# Fitting a minibinder to a monooxygenase surface

This site poses a problem of mixed chemistry. A binder has to cover leucines, prolines and small nonpolar residues, spread over helices and loops, while also accommodating acidic side chains that are costly to shield from water. The target is an antibiotic biosynthesis monooxygenase from Actinomycetes, and the binder is a helical protein of 87 residues.

Target sequence: MSVQIVQFGTEPQRVGEVEEAIRKLFAALEAAAPTGIEYTAARVGDSSQFLLTLVLPDAAANPLLEVPAAGEFLAKVGEWAGGPVPPSTLHLLGRYTA

Starting binder: SKEEKEFEKYVEQLSKEELLKLAEEILERAKNGELSVEKARILFLMTVKMGMRKARDNEELQNQILWIYNKFMYFAYKAKKAEEENQ

Backbone model:
């Protein structure tokens, strides 16, 4: 299991742009229907900070690399954040589901 | 295409370190105009996909590959915007 995150901030006046782009990204993901992943995007409270999380069973098999909308979104993150914001891998220390 | 299948065979023979170097070279050649952005994207994605497969047990190398991936997507996005501004 591999967990990757993208965390970035932007200027307050651009929050609406980011939220709309996230909605478009997830519409494109629903159309492409990649399988075997969990992908979430969230705004941190009422801030201008955003967190995207990707959970993969295997880092070697990331179907998002071939979804154009996902690559384009990461490029836009670079514009909103003022520079590239690469995904970071996380070392998962615990996971609980009920 | 035949060229893409031959490139795929080529990258499969490379080590994970050689694949990282190749990804960096593809980005640099695209920046220098030696490869079109479209051709560079195809070769780059094949390279990083194989790189992630070979680096699956190496978190540090995975992060380096993801860093190059993000740099390429940012470059390609900016290049596309520049072409649209010249239309």
């Amino acid at each position: 299991m591999s967990v990757q995150i993208v965390q970035f901030g932007t200027e307050p006046q651009r929050v609406g742009e980011v939220e709309e782009a996230i909605r478009k990204l997830f519409a494109a993901l629903e159309a492409a229907a990649p399988t075997g992943i969990e992908y979430t995007a969230a705004r941190v409270g009422d801030s201008s900070q955003f967190l995207l999380t990707l959970v993969l069973p295997d880092a070697a098999a990331n179907p998002l690399l071939e979804v154009p909308a996902a690559g384009e979104f990461l490029a836009k993150v670079g514009e909103w954040a003022g520079g590239p914001v690469p995904p970071s891998t996380l070392h998962l220390l615990g996971r609980y589901t009920a | 295409s035949k060229e893409e299948k031959e490139f795929e065979k080529y990258v499969e023979q490379l080590s994970k370190e050689e694949l990282l170097k190749l990804a960096e070279e593809i980005l640099e050649r695209a920046k220098n105009g030696e490869l079109s952005v479209e051709k560079a994207r195809i070769l780059f994605l094949m390279t990083v996909k194989m790189g992630m497969r070979k680096a699956r047990d190496n978190e540090e190398l995975q992060n380096q590959i993801l860093w190059i991936y993000n740099k390429f997507m940012y470059f390609a996005y900016k290049a596309k915007k520049a072409e649209e501004e010249n239309q």

Nothing here is measured in a laboratory: every structure and every effect on binding comes from computational prediction. Each variant is compared with the parent sequence, meaning the best design up to that point.

## Binder helices 3 and 4

Does the binder attach to the target better after L66Q?

Prediction: No, about as before. Leu66, in binder helix 4, rests against target Pro87, whereas the polar glutamine only grazes Pro87 and Gln4. Binder Asn63 loses its hydrogen bonds to Thr89, and Arg53 leaves Ala60. New packing by binder Met52 on Ala60 and Tyr69 on Gly71 may compensate. Leu66 stays.

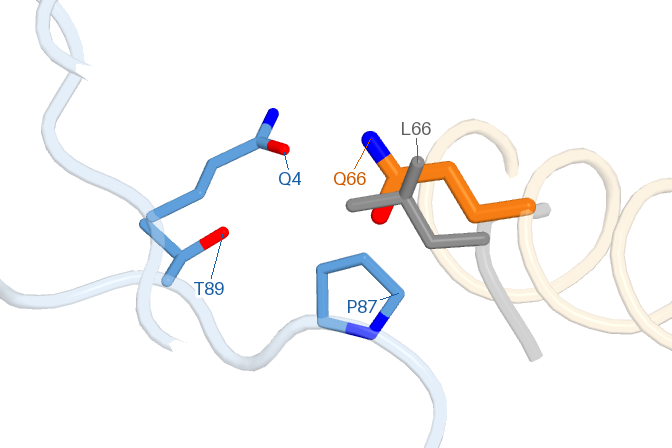
L66Q near target Gln4, Pro87 and Thr89, with the old side chain gray, the new one orange and target residues blue. In every panel, a dashed line is a polar contact in that particular model; the text counts only contacts that most of the models share.

Does the I42T variant lose affinity for the target?

Prediction: No, affinity is preserved. Neither isoleucine nor the smaller, more polar threonine makes a lasting target contact from this position in binder helix 3. With nothing gained, the parent sequence is unchanged.

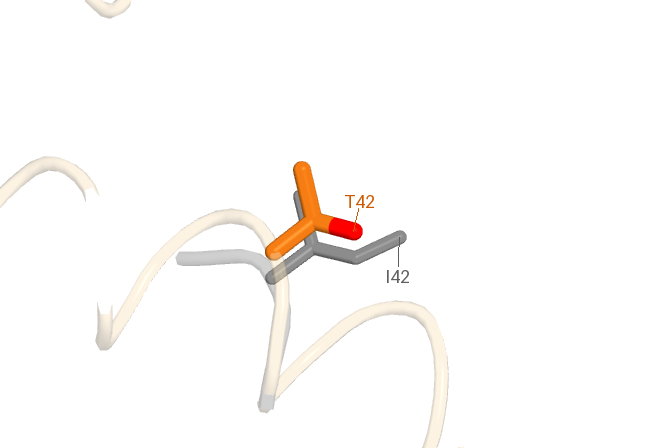
I42T, with no target residue near enough to be drawn.

Is binding preserved in the variant combining F44M and M73L?

Prediction: Preserved and greatly improved. Binder position 44, in helix 3, has no stable target contact either way. In helix 4, Met73 meets only target Gly71, while the branched leucine also covers Leu74 and Ala75, a plausible fit for this nonpolar patch. Binder Glu59 gains a hydrogen bond to His91, Trp67 reaches Val85 and Lys71 reaches Pro84, although Asn70 leaves Pro86. The credit cannot be divided between the substitutions, and both enter the parent sequence.

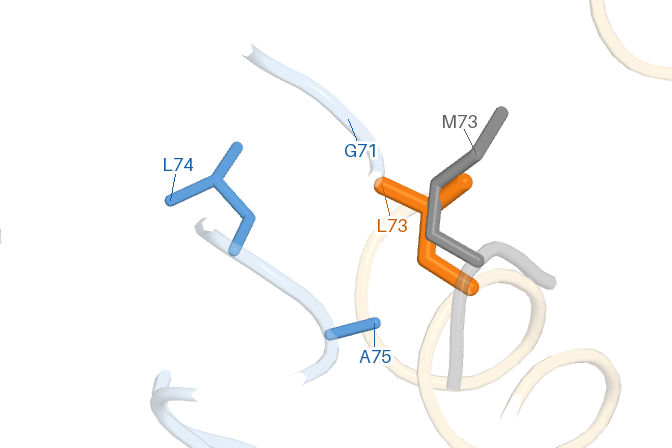
M73L beside target Gly71, Leu74 and Ala75.

## The Asp58–Ala60 loop and the neighboring helical surface

If we introduce R56Y, does binding go down?

Prediction: Yes, it drops. Arg56, in the binder loop between helices 3 and 4, forms a salt bridge with target Asp58. Neutral tyrosine holds no target contact, and the lost charge pair seems to outweigh new packing of binder Leu45 on Leu65. Arg56 stays.

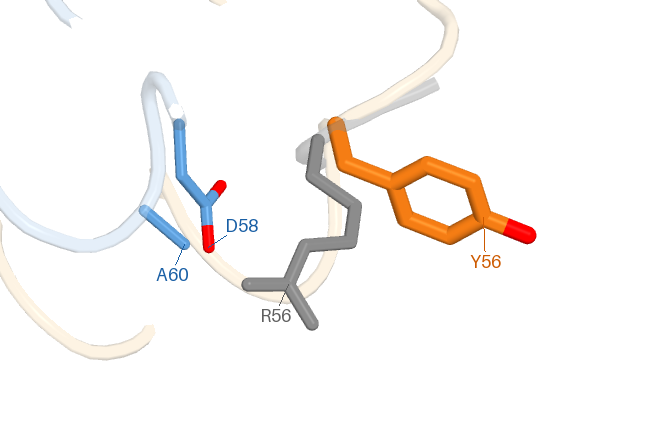
R56Y near target Asp58 and Ala60.

Does R53V hurt or help binding?

Prediction: Neither. Arg53, in binder helix 3, lies against target Ala60, and valine does the same. Contact with an alanine methyl group apparently needs only some hydrocarbon surface. The substitution is not kept.

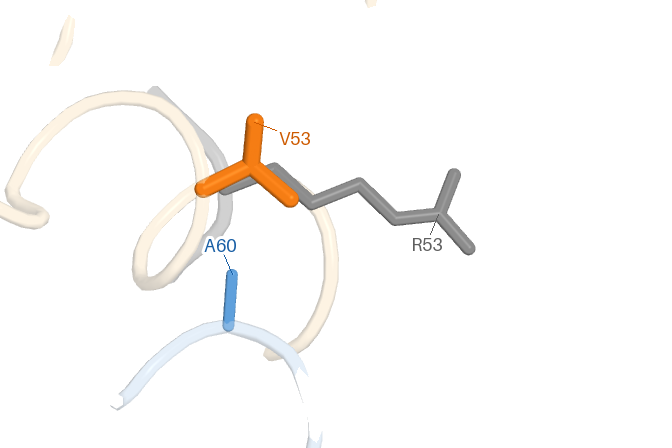
R53V beside target Ala60.

Does N63H together with L73V improve binding, or is the pair a liability?

Prediction: It is a serious liability. Both positions lie in binder helix 4. Asn63 hydrogen-bonds to the side chain and backbone of target Thr89, but histidine rests on Pro86 instead. Valine, shorter than leucine, only skims Gly71, Leu74 and Ala75. Binder Leu66, Trp67 and Lys71 also lose packing on Pro87, Val85 and Pro84 respectively, while Asn70 regains Pro86. Either substitution could be responsible, and neither is kept.

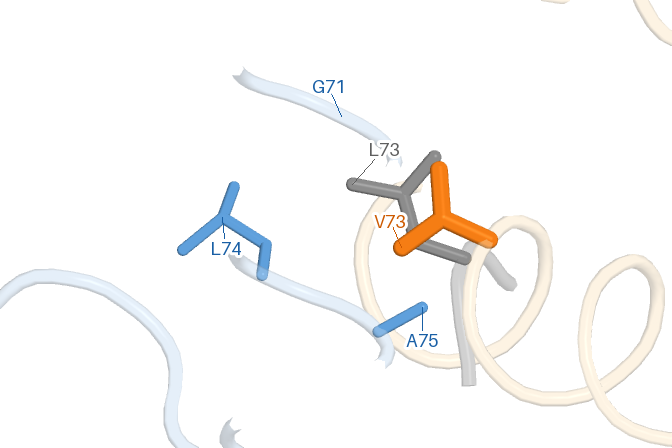
L73V beside target Gly71, Leu74 and Ala75.

Does the binder attach better after R56K?

Prediction: No, it attaches less well. Lysine keeps the positive charge in the binder loop, yet hardly reaches target Asp58. Since tyrosine also fares worse, the salt bridge probably depends on arginine's length and broad guanidinium group. Arg56 stays.

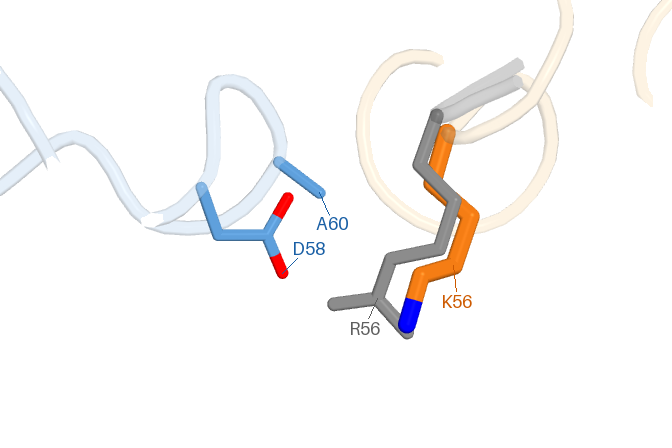
R56K near target Asp58 and Ala60.

Does the L73A variant lose affinity?

Prediction: Yes, affinity is lost. Binder Leu73 covers target Gly71, Leu74 and Ala75, while alanine just brushes Gly71 and Ala75. Binder Trp67 leaves Val85 and Lys71 leaves Pro84, and new packing by Leu45, Met52 and Asn70 does not make up the difference. This single substitution suggests that the patch needs more nonpolar bulk than alanine offers. Leu73 stays.

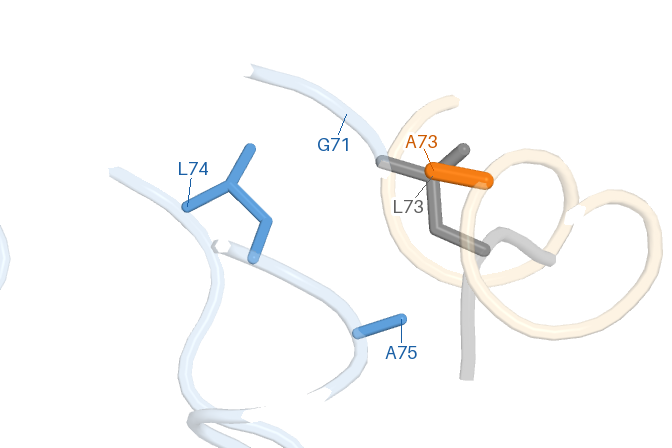
L73A beside target Gly71, Leu74 and Ala75.

## The glutamates and the Pro84–Pro87 loop

Is binding preserved in the K78R variant?

Prediction: Yes, essentially preserved. Lys78, in binder helix 4, forms a salt bridge with target Glu79, and arginine makes no persistent contact. The bridge seems dispensable, perhaps because binder Lys81 also pairs with Glu79. The parent sequence keeps Lys78.

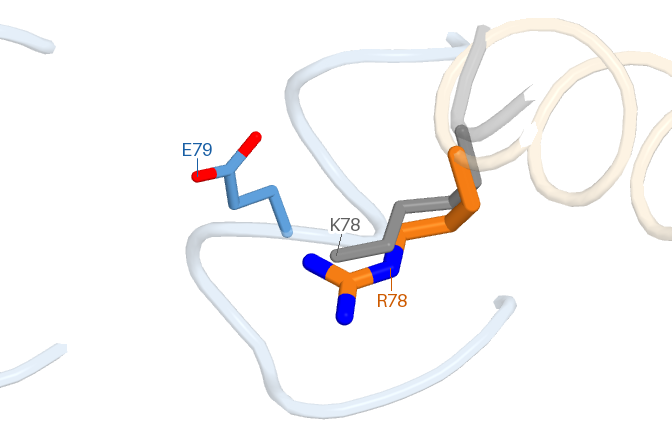
K78R near target Glu79.

If we introduce K49Y, does binding go down?

Prediction: Yes, it drops sharply. Lys49, in binder helix 3, forms a salt bridge with target Glu66. Tyrosine cannot supply that charge and makes only glancing contact with Ala60. This charge pair appears to matter much more than the one made by Lys78, and Lys49 stays.

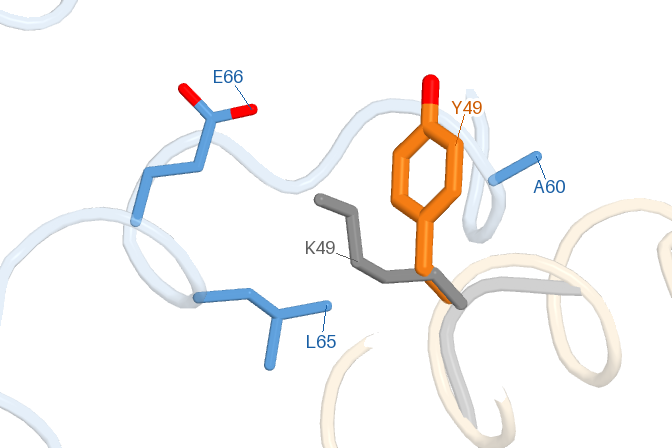
K49Y near target Ala60, Leu65 and Glu66.

Does combining W67Y and K71P hurt or help binding?

Prediction: It hurts. In binder helix 4, Trp67 spreads across target Pro84, Val85 and Pro86, while the smaller tyrosine ring covers only Pro86. Proline keeps Lys71's contact with Pro84, but lacks a backbone NH and may distort the helix. Binder Asn63 loses its hydrogen bond to the Thr89 backbone and Leu73 leaves Leu74, though Asn70 gains Pro86. The two effects cannot be separated, and neither substitution is kept.

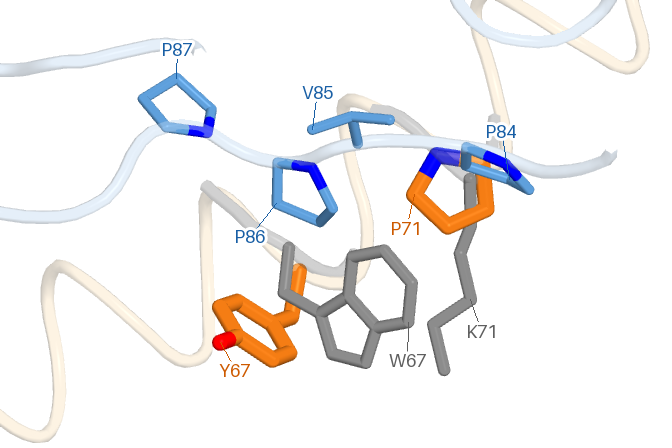
W67Y and K71P along target Pro84, Val85, Pro86 and Pro87.

## Around target Leu65 and Glu66

Does Y69R improve binding, or is it a liability?

Prediction: It improves binding. Tyr69, in binder helix 4, lies against target Leu65. Arginine keeps that contact, and binder Leu45 now joins it on Leu65. A long, flexible side chain may let the surfaces settle together better than a rigid ring does, though the contacts explain the gain only in part. Arg69 enters the parent sequence.

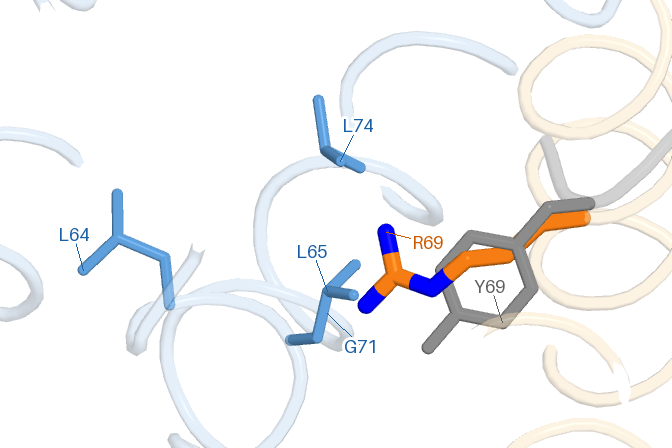
Y69R among target Leu64, Leu65, Gly71 and Leu74.

Does the binder attach better after K49E?

Prediction: No, it attaches far less well. The salt bridge from binder Lys49 to target Glu66 disappears, and the new glutamate scarcely meets Leu65. Binder Leu73 also loses Gly71. Repulsion between the acids may add to the cost of the missing bridge. Lys49 stays.

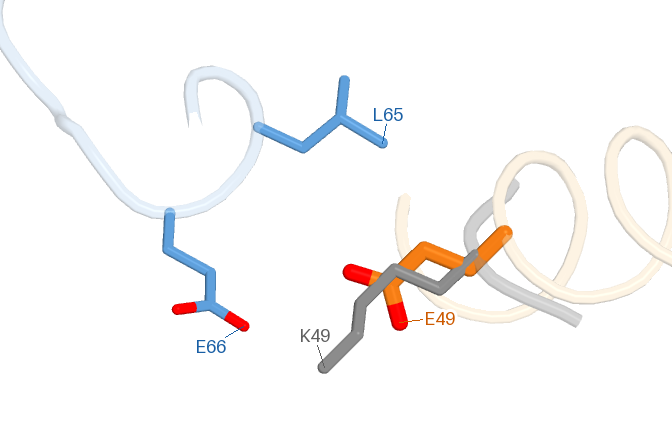
K49E near target Leu65 and Glu66.

Does the R69L variant lose affinity?

Prediction: Yes, a great deal is lost. Leucine might seem a natural partner for target Leu65, but it makes only faint contact where binder Arg69 packs, and binder Leu45 loses Leu65 too. Reach seems to count for more than hydrophobicity here. Arg69 stays.

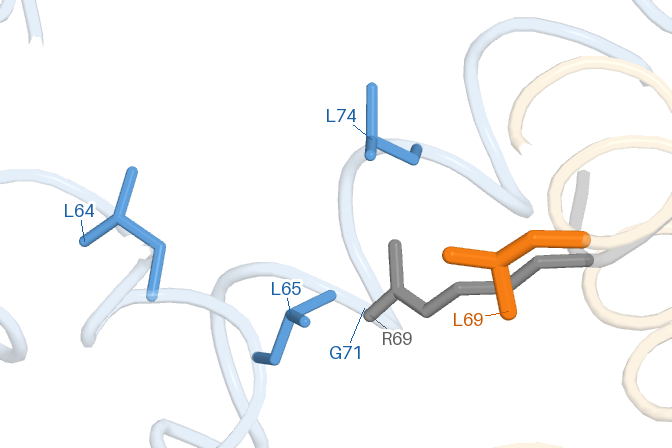
R69L among target Leu64, Leu65, Gly71 and Leu74.

Is binding preserved in the R69H variant?

Prediction: No, it is reduced. Histidine, also shorter than arginine, only grazes target Leu65. Binder Glu59, Trp67 and Lys71 lose packing on Thr89, Val85 and Pro84 respectively, while Gln62 gains Thr89 and Asn70 gains Pro86. This again suggests a need for length at position 69, which remains arginine.

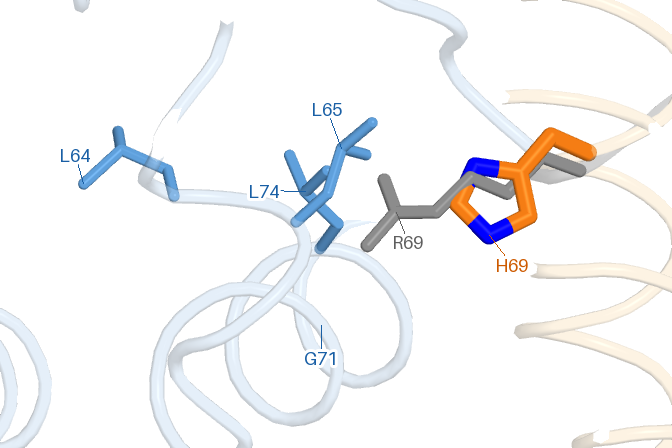
R69H among target Leu64, Leu65, Gly71 and Leu74.

If we introduce K49F, does binding go down?

Prediction: Yes, it drops steeply. Phenylalanine removes the charge that binder Lys49 offers target Glu66. The modelled arrangement is too uncertain to assign new contacts, but the result agrees with the other replacements that give up this salt bridge. Lys49 stays.

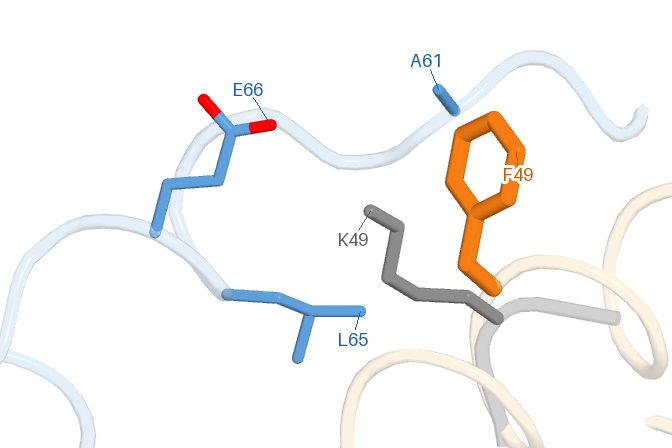
K49F near target Ala61, Leu65 and Glu66.

## The alanine and proline loops of the target

Does M52I hurt or help binding?

Prediction: Neither. Met52, in binder helix 3, only brushes target Ala59 and Ala60, as does isoleucine. Exchanging nonpolar side chains at so light a contact seems to matter little, and Met52 stays.

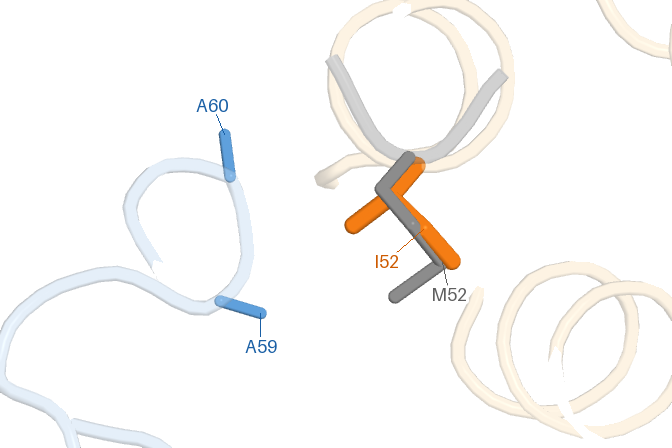
M52I near target Ala59 and Ala60.

Does N70T improve binding, or is it a liability?

Prediction: It improves binding. Asn70, in binder helix 4, hydrogen-bonds to the backbone of target Val85. Threonine gives up that bond and nestles against Leu74, Pro84 and Pro86, where its methyl group probably suits the nonpolar surroundings better than an amide. Binder Glu59 gains packing on His91. The improvement comes even though Trp67 leaves Val85 and Leu73 leaves Leu74 and Ala75. Thr70 enters the parent sequence.

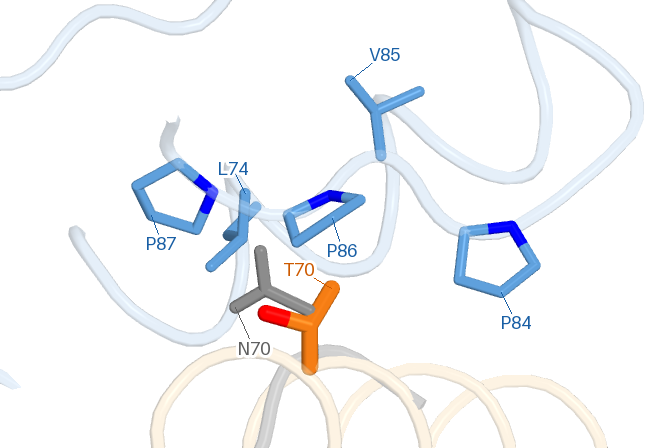
N70T among target Leu74, Pro84, Val85, Pro86 and Pro87.

Does the binder attach better with both L35M and R53K?

Prediction: No, about as before. Position 35, in a binder loop, makes no lasting target contact as leucine or methionine. Lysine at binder position 53 rests on target Ala60, as arginine and valine do. Neither substitution is kept.

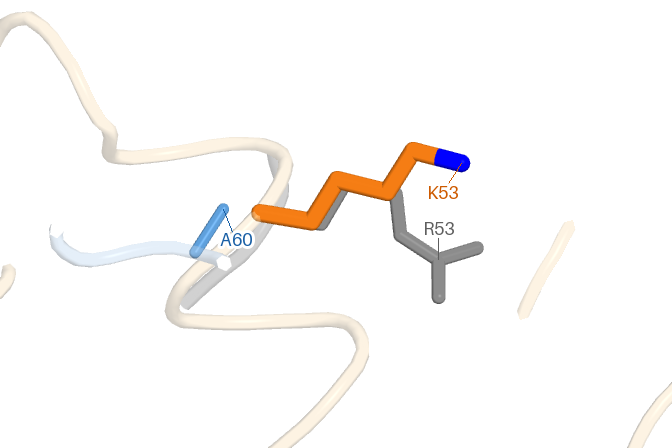
R53K beside target Ala60.

## The whole interface

The best design carries F44M, Y69R, N70T and M73L. It is predicted to bind far better than the starting binder, and its interface is modelled with confidence.

Final binder: SKEEKEFEKYVEQLSKEELLKLAEEILERAKNGELSVEKARILMLMTVKMGMRKARDNEELQNQILWIRTKFLYFAYKAKKAEEENQ

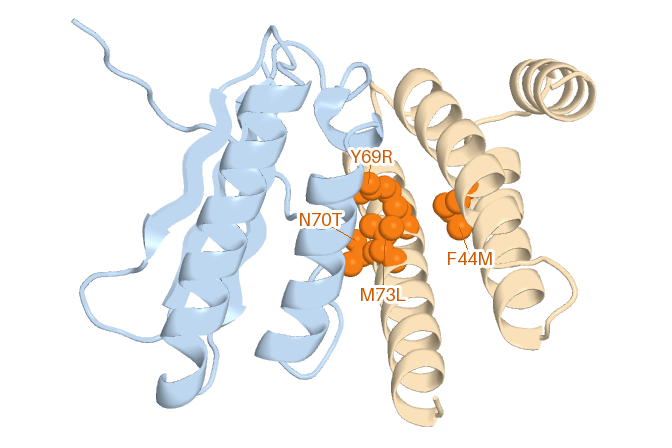
The final complex, with the target pale blue, the binder pale orange and side chains that differ from the start as orange spheres.

The predictions favor a nonpolar contact surface along binder helix 4, supported by specific charge pairs. They favor lysine at binder position 49 for target Glu66, and arginine at 56 for Asp58. They also favor a long arginine at 69 to reach Leu65, a compact threonine at 70 between Leu74 and the prolines, and leucine at 73 over Gly71.

Binder Trp67 on Pro84 and Pro86, and Asn63 bonded to Thr89, look worth keeping, although each is changed only alongside another substitution. Binder Leu45, Glu59, Tyr74, Tyr77 and Lys81 also contact the target, but their preferences are untested. Positions 35, 42, 52, 53, 66 and 78 tolerate the replacements tried.

The changes to avoid, as predicted, are aromatic or acidic residues at 49, lysine or tyrosine at 56, shorter side chains such as leucine or histidine at 69, and trimming Leu73 to alanine.